# Designing a minibinder against the PNKP phosphatase domain

The target is a polynucleotide kinase PNKP phosphatase domain-containing protein.

Target sequence: MTDTKTQLKTAIFDMDGTLVDVTSVRHLIFQKPRDYEGFYVGGAQCPPNKGVLAQAIDMHERGYEIIIVTGRDRKYEGLTRGWLARHFPHYTALFMREDGDRRPAHIVKEEILGALLMFGRDVVFAADDDPKIIEMWTRNGIDTMHVPGWKDR

Starting binder: MKLTAEEAKELTEIVKSIIEELVDEHDKLFRKGTNDEELVRTIESLINLYMALKRAHKTLMAML

Every structure and outcome here is a computed prediction, with no binding measurement behind it.

## Round 1: Glu44→Asp, Asn48→Tyr, Met51→Tyr, Arg55→Asn

Problem: Do these mutations in the binder's second helix help or hurt?

Solution: They hurt predicted binding badly, leaving no reliable pose. In the starting binder, Glu44 and Arg55 form salt bridges with the target's Arg81 and Glu111, Asn48 hydrogen-bonds to its Arg74, and Met51 rests against its Glu111, Ile112 and Ala115. With all four changed together, none can be singled out.

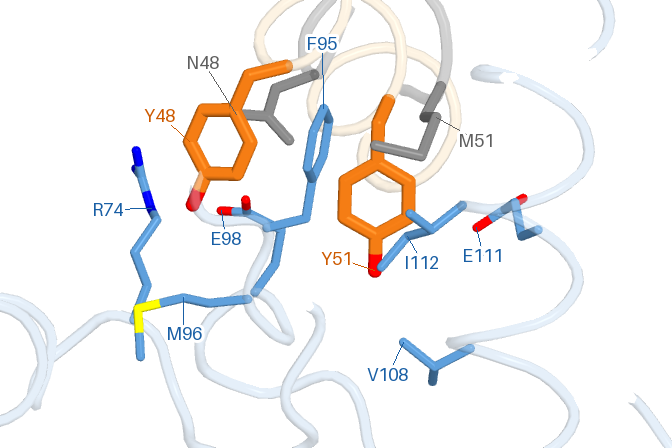
Met51→Tyr and Asn48→Tyr near target Arg74, Phe95 and Ile112, with old side chains gray, new ones orange and target residues blue. The close-ups each come from a single predicted structure, whose polar contacts are dashed; the discussion ignores those that don't recur across predictions.

## Round 2: His26→Val, Glu44→Leu, Tyr50→Phe, Arg55→Ile

Problem: What verdict would you give this set?

Solution: Very unfavourable; predicted binding falls far, and the placement becomes uncertain. The new hydrophobic side chains can supply neither salt bridge, nor His26's hydrogen bond to target Arg121, which may explain the drop.

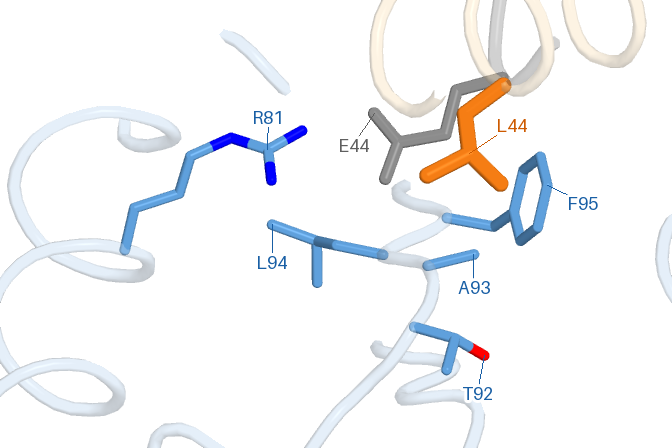
Glu44→Leu, overlaid on the earlier pose, near target Arg81 and Leu94.

## Round 3: Arg55→Trp

Problem: In which direction does Arg55→Trp push binding?

Solution: Nowhere; the prediction stays about level. Arg55 pairs with target Glu111 but also lies near the positive target Arg103, whereas tryptophan makes no lasting contact. Losing an attraction and a repulsion together may cancel out. The starting design stays.

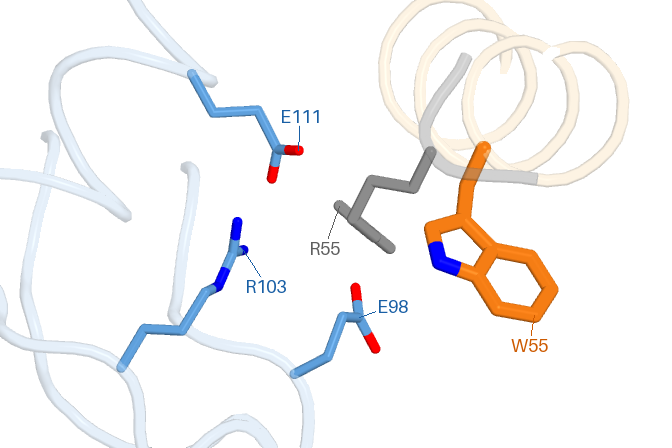
Arg55→Trp near target Arg103 and Glu111.

## Round 4: Val40→Ala, Ile47→Tyr, Tyr50→Val, Arg55→Tyr

Problem: Does this combination help or hurt?

Solution: It hurts greatly in the prediction, with no dependable pose. Binder Ile47 sits against the target's Phe95 and Phe119, and Tyr50 covers its Ala115, Met118 and Phe119. Enlarging one side chain while shrinking the other could spoil the fit to this hydrophobic patch.

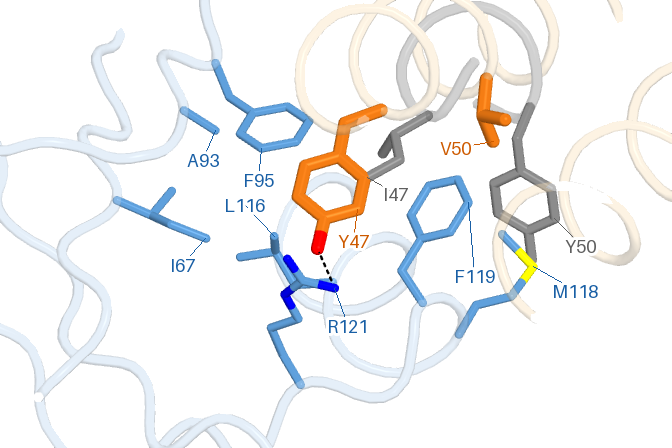
Ile47→Tyr and Tyr50→Val near target Phe95, Met118 and Phe119.

## Round 5: Arg31→His, Glu44→Asp, Asn48→Gln, Tyr50→Val

Problem: What is your verdict on these mutations?

Solution: Strongly unfavourable; predicted binding drops and no clear pose emerges. Binder Arg31 has no stable contact to lose, but the other three do. Aspartate keeps Glu44's charge with less reach, and valine offers less surface than Tyr50; either could contribute.

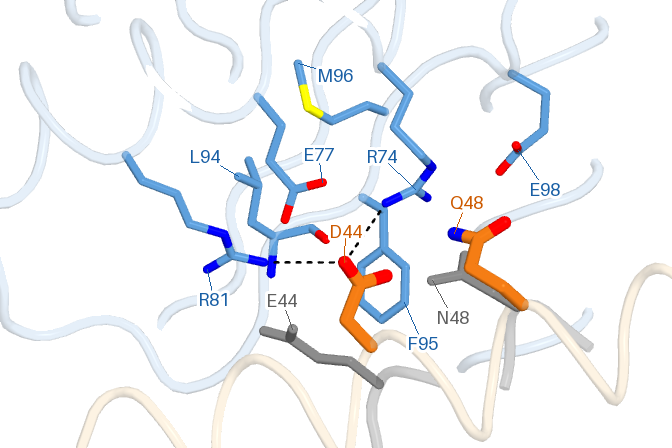
Glu44→Asp and Asn48→Gln near target Arg74, Arg81 and Phe95.

## Round 6: Val23→Asn

Problem: Which way does Val23→Asn move binding?

Solution: Neither way; predicted binding barely changes. Both side chains lie against target Phe119, so this spot on the binder's first helix seems to tolerate a small polar residue. Val23 is retained.

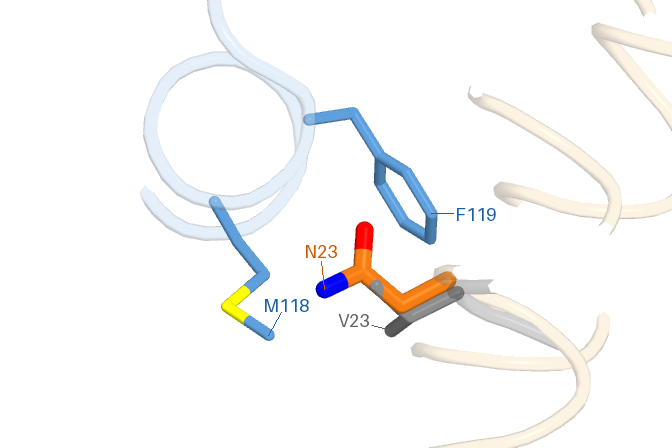
Val23→Asn near target Met118 and Phe119.

## Round 7: Leu22→Phe, Phe30→Trp, Ile43→Glu, Tyr50→Leu

Problem: Do these mutations help or hurt?

Solution: They hurt predicted binding. Binder Glu43 gains a salt bridge to target Arg121, Leu50 keeps the tyrosine's partners, and Trp30 trades target Thr6 for Lys5. However, binder His26 loses its hydrogen bond to Arg121, and Val23 loses its packing against target Phe119. A new salt bridge does not guarantee a net gain.

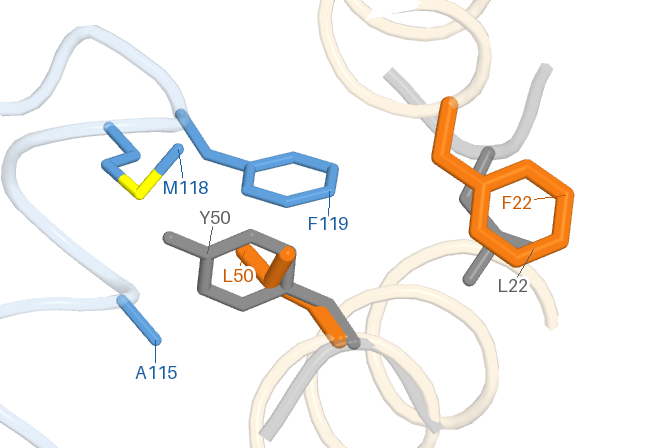
Tyr50→Leu and Leu22→Phe near target Ala115, Met118 and Phe119.

## Round 8: Glu44→Arg

Problem: How would you judge Glu44→Arg?

Solution: Very unfavourable; predicted binding plunges, and the binder has no convincing placement. Glu44 pairs with target Arg81 and hydrogen-bonds to the backbone of target Leu94. Reversing its charge probably turns attraction to Arg81 into repulsion.

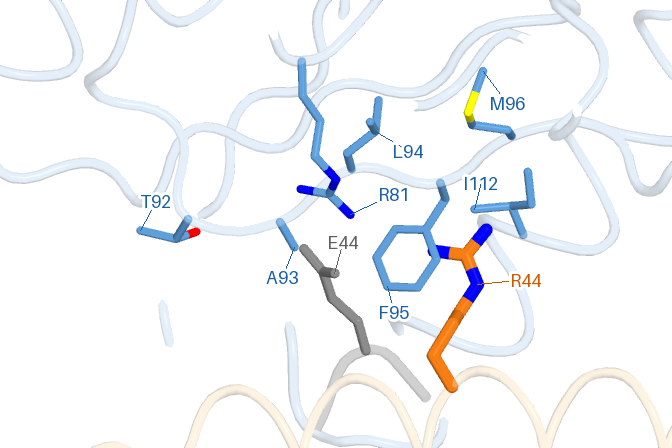
Glu44→Arg, overlaid on the earlier pose, near target Arg81 and Leu94.

## Round 9: Ile19→Thr

Problem: In which direction does Ile19→Thr push binding?

Solution: Upward, by a large predicted margin. Neither side chain at this position in the binder's first helix holds a steady contact with the target, so the contacts do not explain the gain. The Thr19 variant becomes the best design so far.

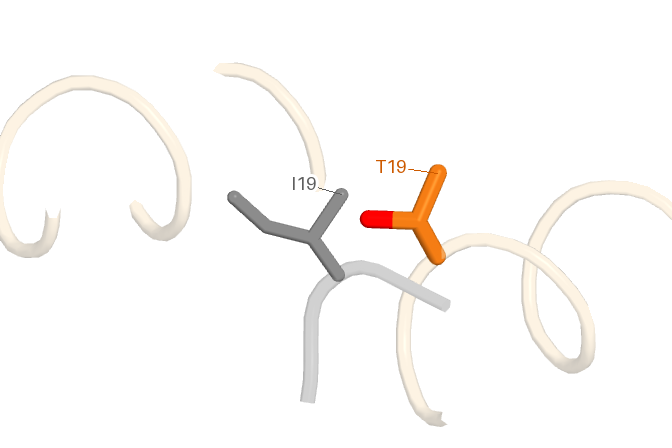
Ile19→Thr, with no target residue close enough to draw.

## Round 10: Ile47→Met

Problem: Does Ile47→Met help or hurt?

Solution: Neither; the prediction roughly matches the best design so far. The longer, flexible methionine keeps the contacts with the target's Phe95 and Phe119 and also reaches its Leu116. The extra contact brings no clear benefit, and Ile47 stays.

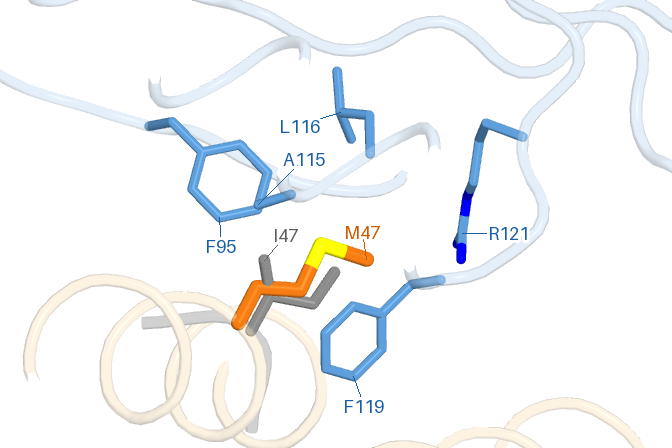
Ile47→Met near target Phe95, Leu116 and Phe119.

## Round 11: Arg31→Leu, Ile47→Leu, Tyr50→Phe, Arg55→Ser

Problem: What verdict would you give this group?

Solution: Highly unfavourable; predicted binding falls steeply, without a trustworthy pose. The swaps at binder positions 47 and 50 look conservative, yet both alter side chains touching target Phe119. Serine also gives up the salt bridge to target Glu111. The individual effects cannot be separated.

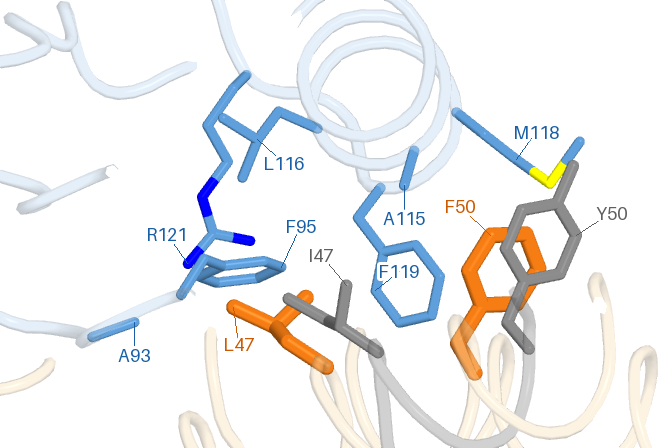
Ile47→Leu and Tyr50→Phe near target Phe95, Ala115 and Phe119.

## Round 12: Glu44→Gln

Problem: Which way does Glu44→Gln send binding?

Solution: Downward, in the prediction. Glutamine has a similar shape and keeps the hydrogen bond to the target's Leu94 backbone, but the salt bridge to target Arg81 becomes a hydrogen bond. Together with the arginine result, this suggests that the negative charge itself matters.

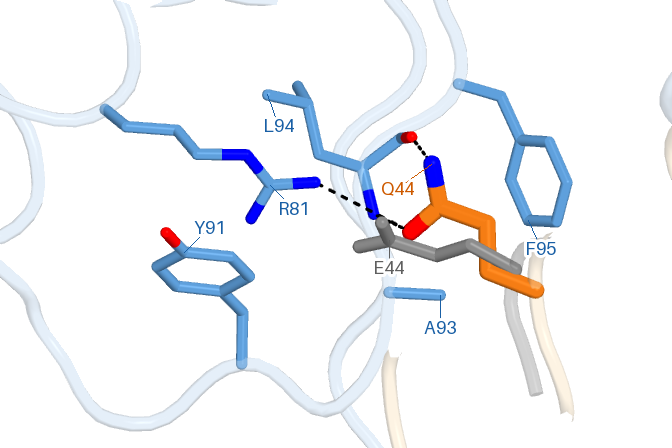
Glu44→Gln near target Arg81, Leu94 and Phe95.

## Round 13: Asp27→Gln, Phe30→His, Ile43→Phe, Glu44→Ile

Problem: Does this set help or hurt?

Solution: It hurts predicted binding severely, and the pose is unresolved. Binder Asp27 and Ile43 have little contact to lose, while Phe30 touches target Leu8. Isoleucine cannot reproduce Glu44's polar interactions, making it a plausible but unproven cause.

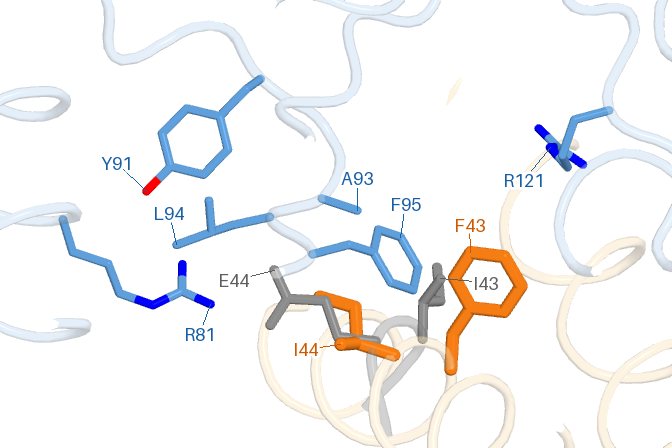
Glu44→Ile and Ile43→Phe near target Arg81, Phe95 and Arg121.

## Round 14: Leu22→His, Arg41→Tyr, Leu46→Lys, Ile47→Leu

Problem: What is your verdict on this combination?

Solution: Very unfavourable; predicted binding sinks, and no firm pose appears even with Glu44 intact. Binder Leu22 and Ile47 contact target Phe119, and Leu46 grazes it. Adding polar or charged groups around that ring may disturb the packing.

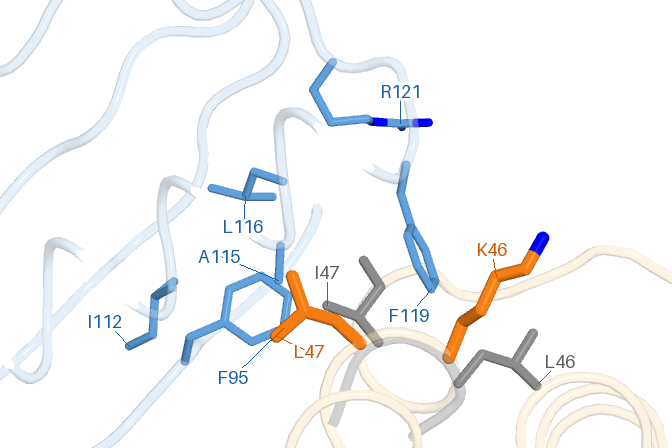
Ile47→Leu and Leu46→Lys near target Phe95, Leu116 and Phe119.

## Round 15: Leu22→Phe, His26→Tyr, Glu44→Asn, Arg55→Pro

Problem: In which direction do these mutations push binding?

Solution: Far downward in the prediction, with no credible pose. The binder gives up the charges that pair with target Arg81 and Glu111, and two residues beside target Phe119 grow bulkier. Proline may also distort the second helix.

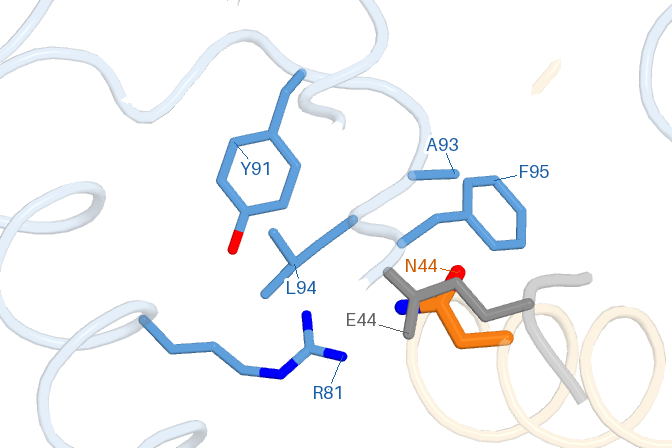
Glu44→Asn, overlaid on the earlier pose, near target Arg81 and Leu94.

## Round 16: Phe30→Arg, Asn35→Leu, Ile47→Met, Lys54→Arg

Problem: Do these mutations help or hurt?

Solution: They help predicted binding, and all four join the best design so far. The pose shifts. Binder Arg30 hydrogen-bonds to target Thr92, replacing the phenylalanine's contact with target Leu8, and Met47 adds the target's Ala115 and Leu116 to its partners. Binder Leu35 only brushes the target, and Arg54 has no steady contact.

The binder's Lys16 and Thr19 now meet target Phe119 in place of Val23 and His26, and His26 loses its hydrogen bond to target Arg121. Ile47→Met was neutral alone, so the gain presumably needs at least one of the other mutations.

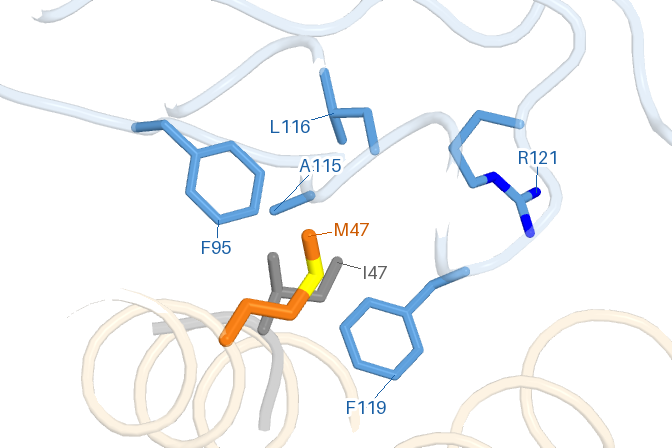
Ile47→Met near target Phe95, Ala115, Leu116 and Phe119.

## Round 17: Arg41→Glu

Problem: What verdict would you give Arg41→Glu?

Solution: Neutral; predicted binding is essentially flat. Binder Arg41 leans against target Arg81 despite their like charges. Glutamate removes that repulsion but forms no lasting contact, so the lost packing may offset the relief. Arg41 stays.

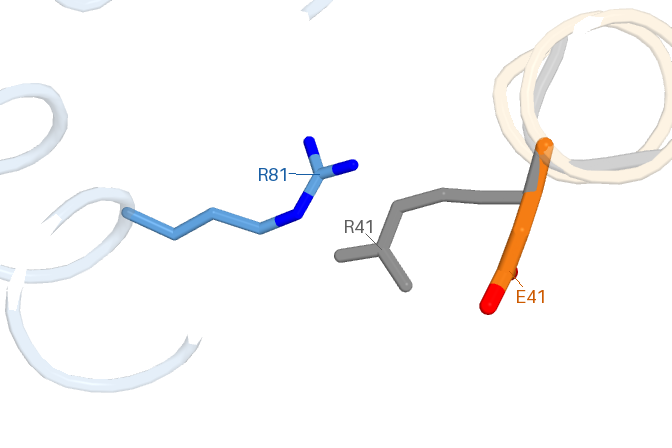
Arg41→Glu near target Arg81.

## Round 18: Val23→Leu

Problem: Which way does Val23→Leu push binding?

Solution: Nowhere; the prediction stays about the same. In the shifted pose, Val23 only skims target Phe119, while the longer leucine rests against it. As with asparagine earlier, this position seems to matter little, and Val23 is kept.

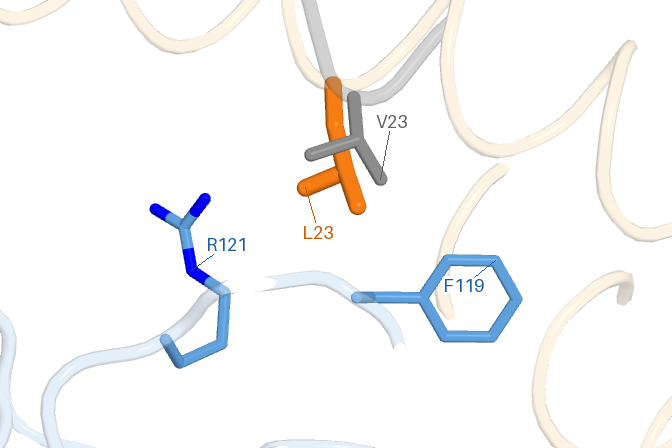
Val23→Leu near target Phe119 and Arg121.

## The final design

The best design overall comes from round 16 and carries Ile19→Thr, Phe30→Arg, Asn35→Leu, Ile47→Met and Lys54→Arg. It is predicted to bind far better than the starting design, with a confidently modelled interface.

Final binder: MKLTAEEAKELTEIVKSITEELVDEHDKLRRKGTLDEELVRTIESLMNLYMALRRAHKTLMAML

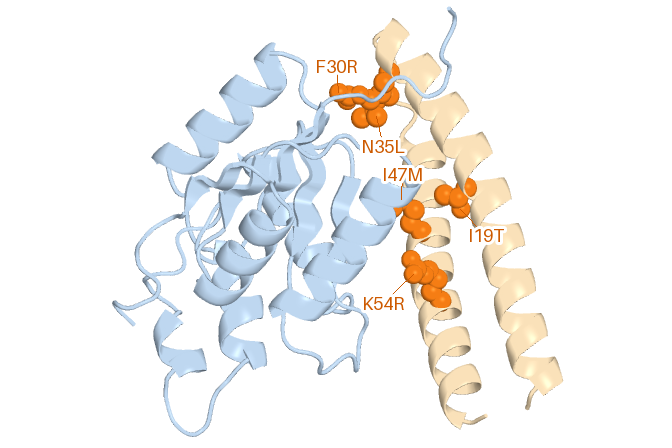
The final complex, with the target pale blue, the binder pale orange and side chains that differ from the start as orange spheres.

## What this target wants

The predictions favor glutamate at binder position 44, pairing with the target's Arg81 and its Leu94 backbone. They also favor hydrophobic cover for the patch around the target's Phe95, Ile112, Ala115, Met118 and Phe119. This comes from methionine or isoleucine at binder position 47, with Tyr50 and Met51, although those two were never changed alone.

On the binder's first helix, threonine is strongly favored over isoleucine at 19, for unclear reasons. In the final model, Lys16, Thr19 and Glu20 flank target Phe119, Asp27 pairs with target Arg121, and Arg30 hydrogen-bonds to target Thr92. Binder positions 23, 41 and 55 tolerate the single mutations tried.

The predictions argue against neutralizing or reversing the charge at binder position 44, and against replacing several of the second helix's contact residues at once.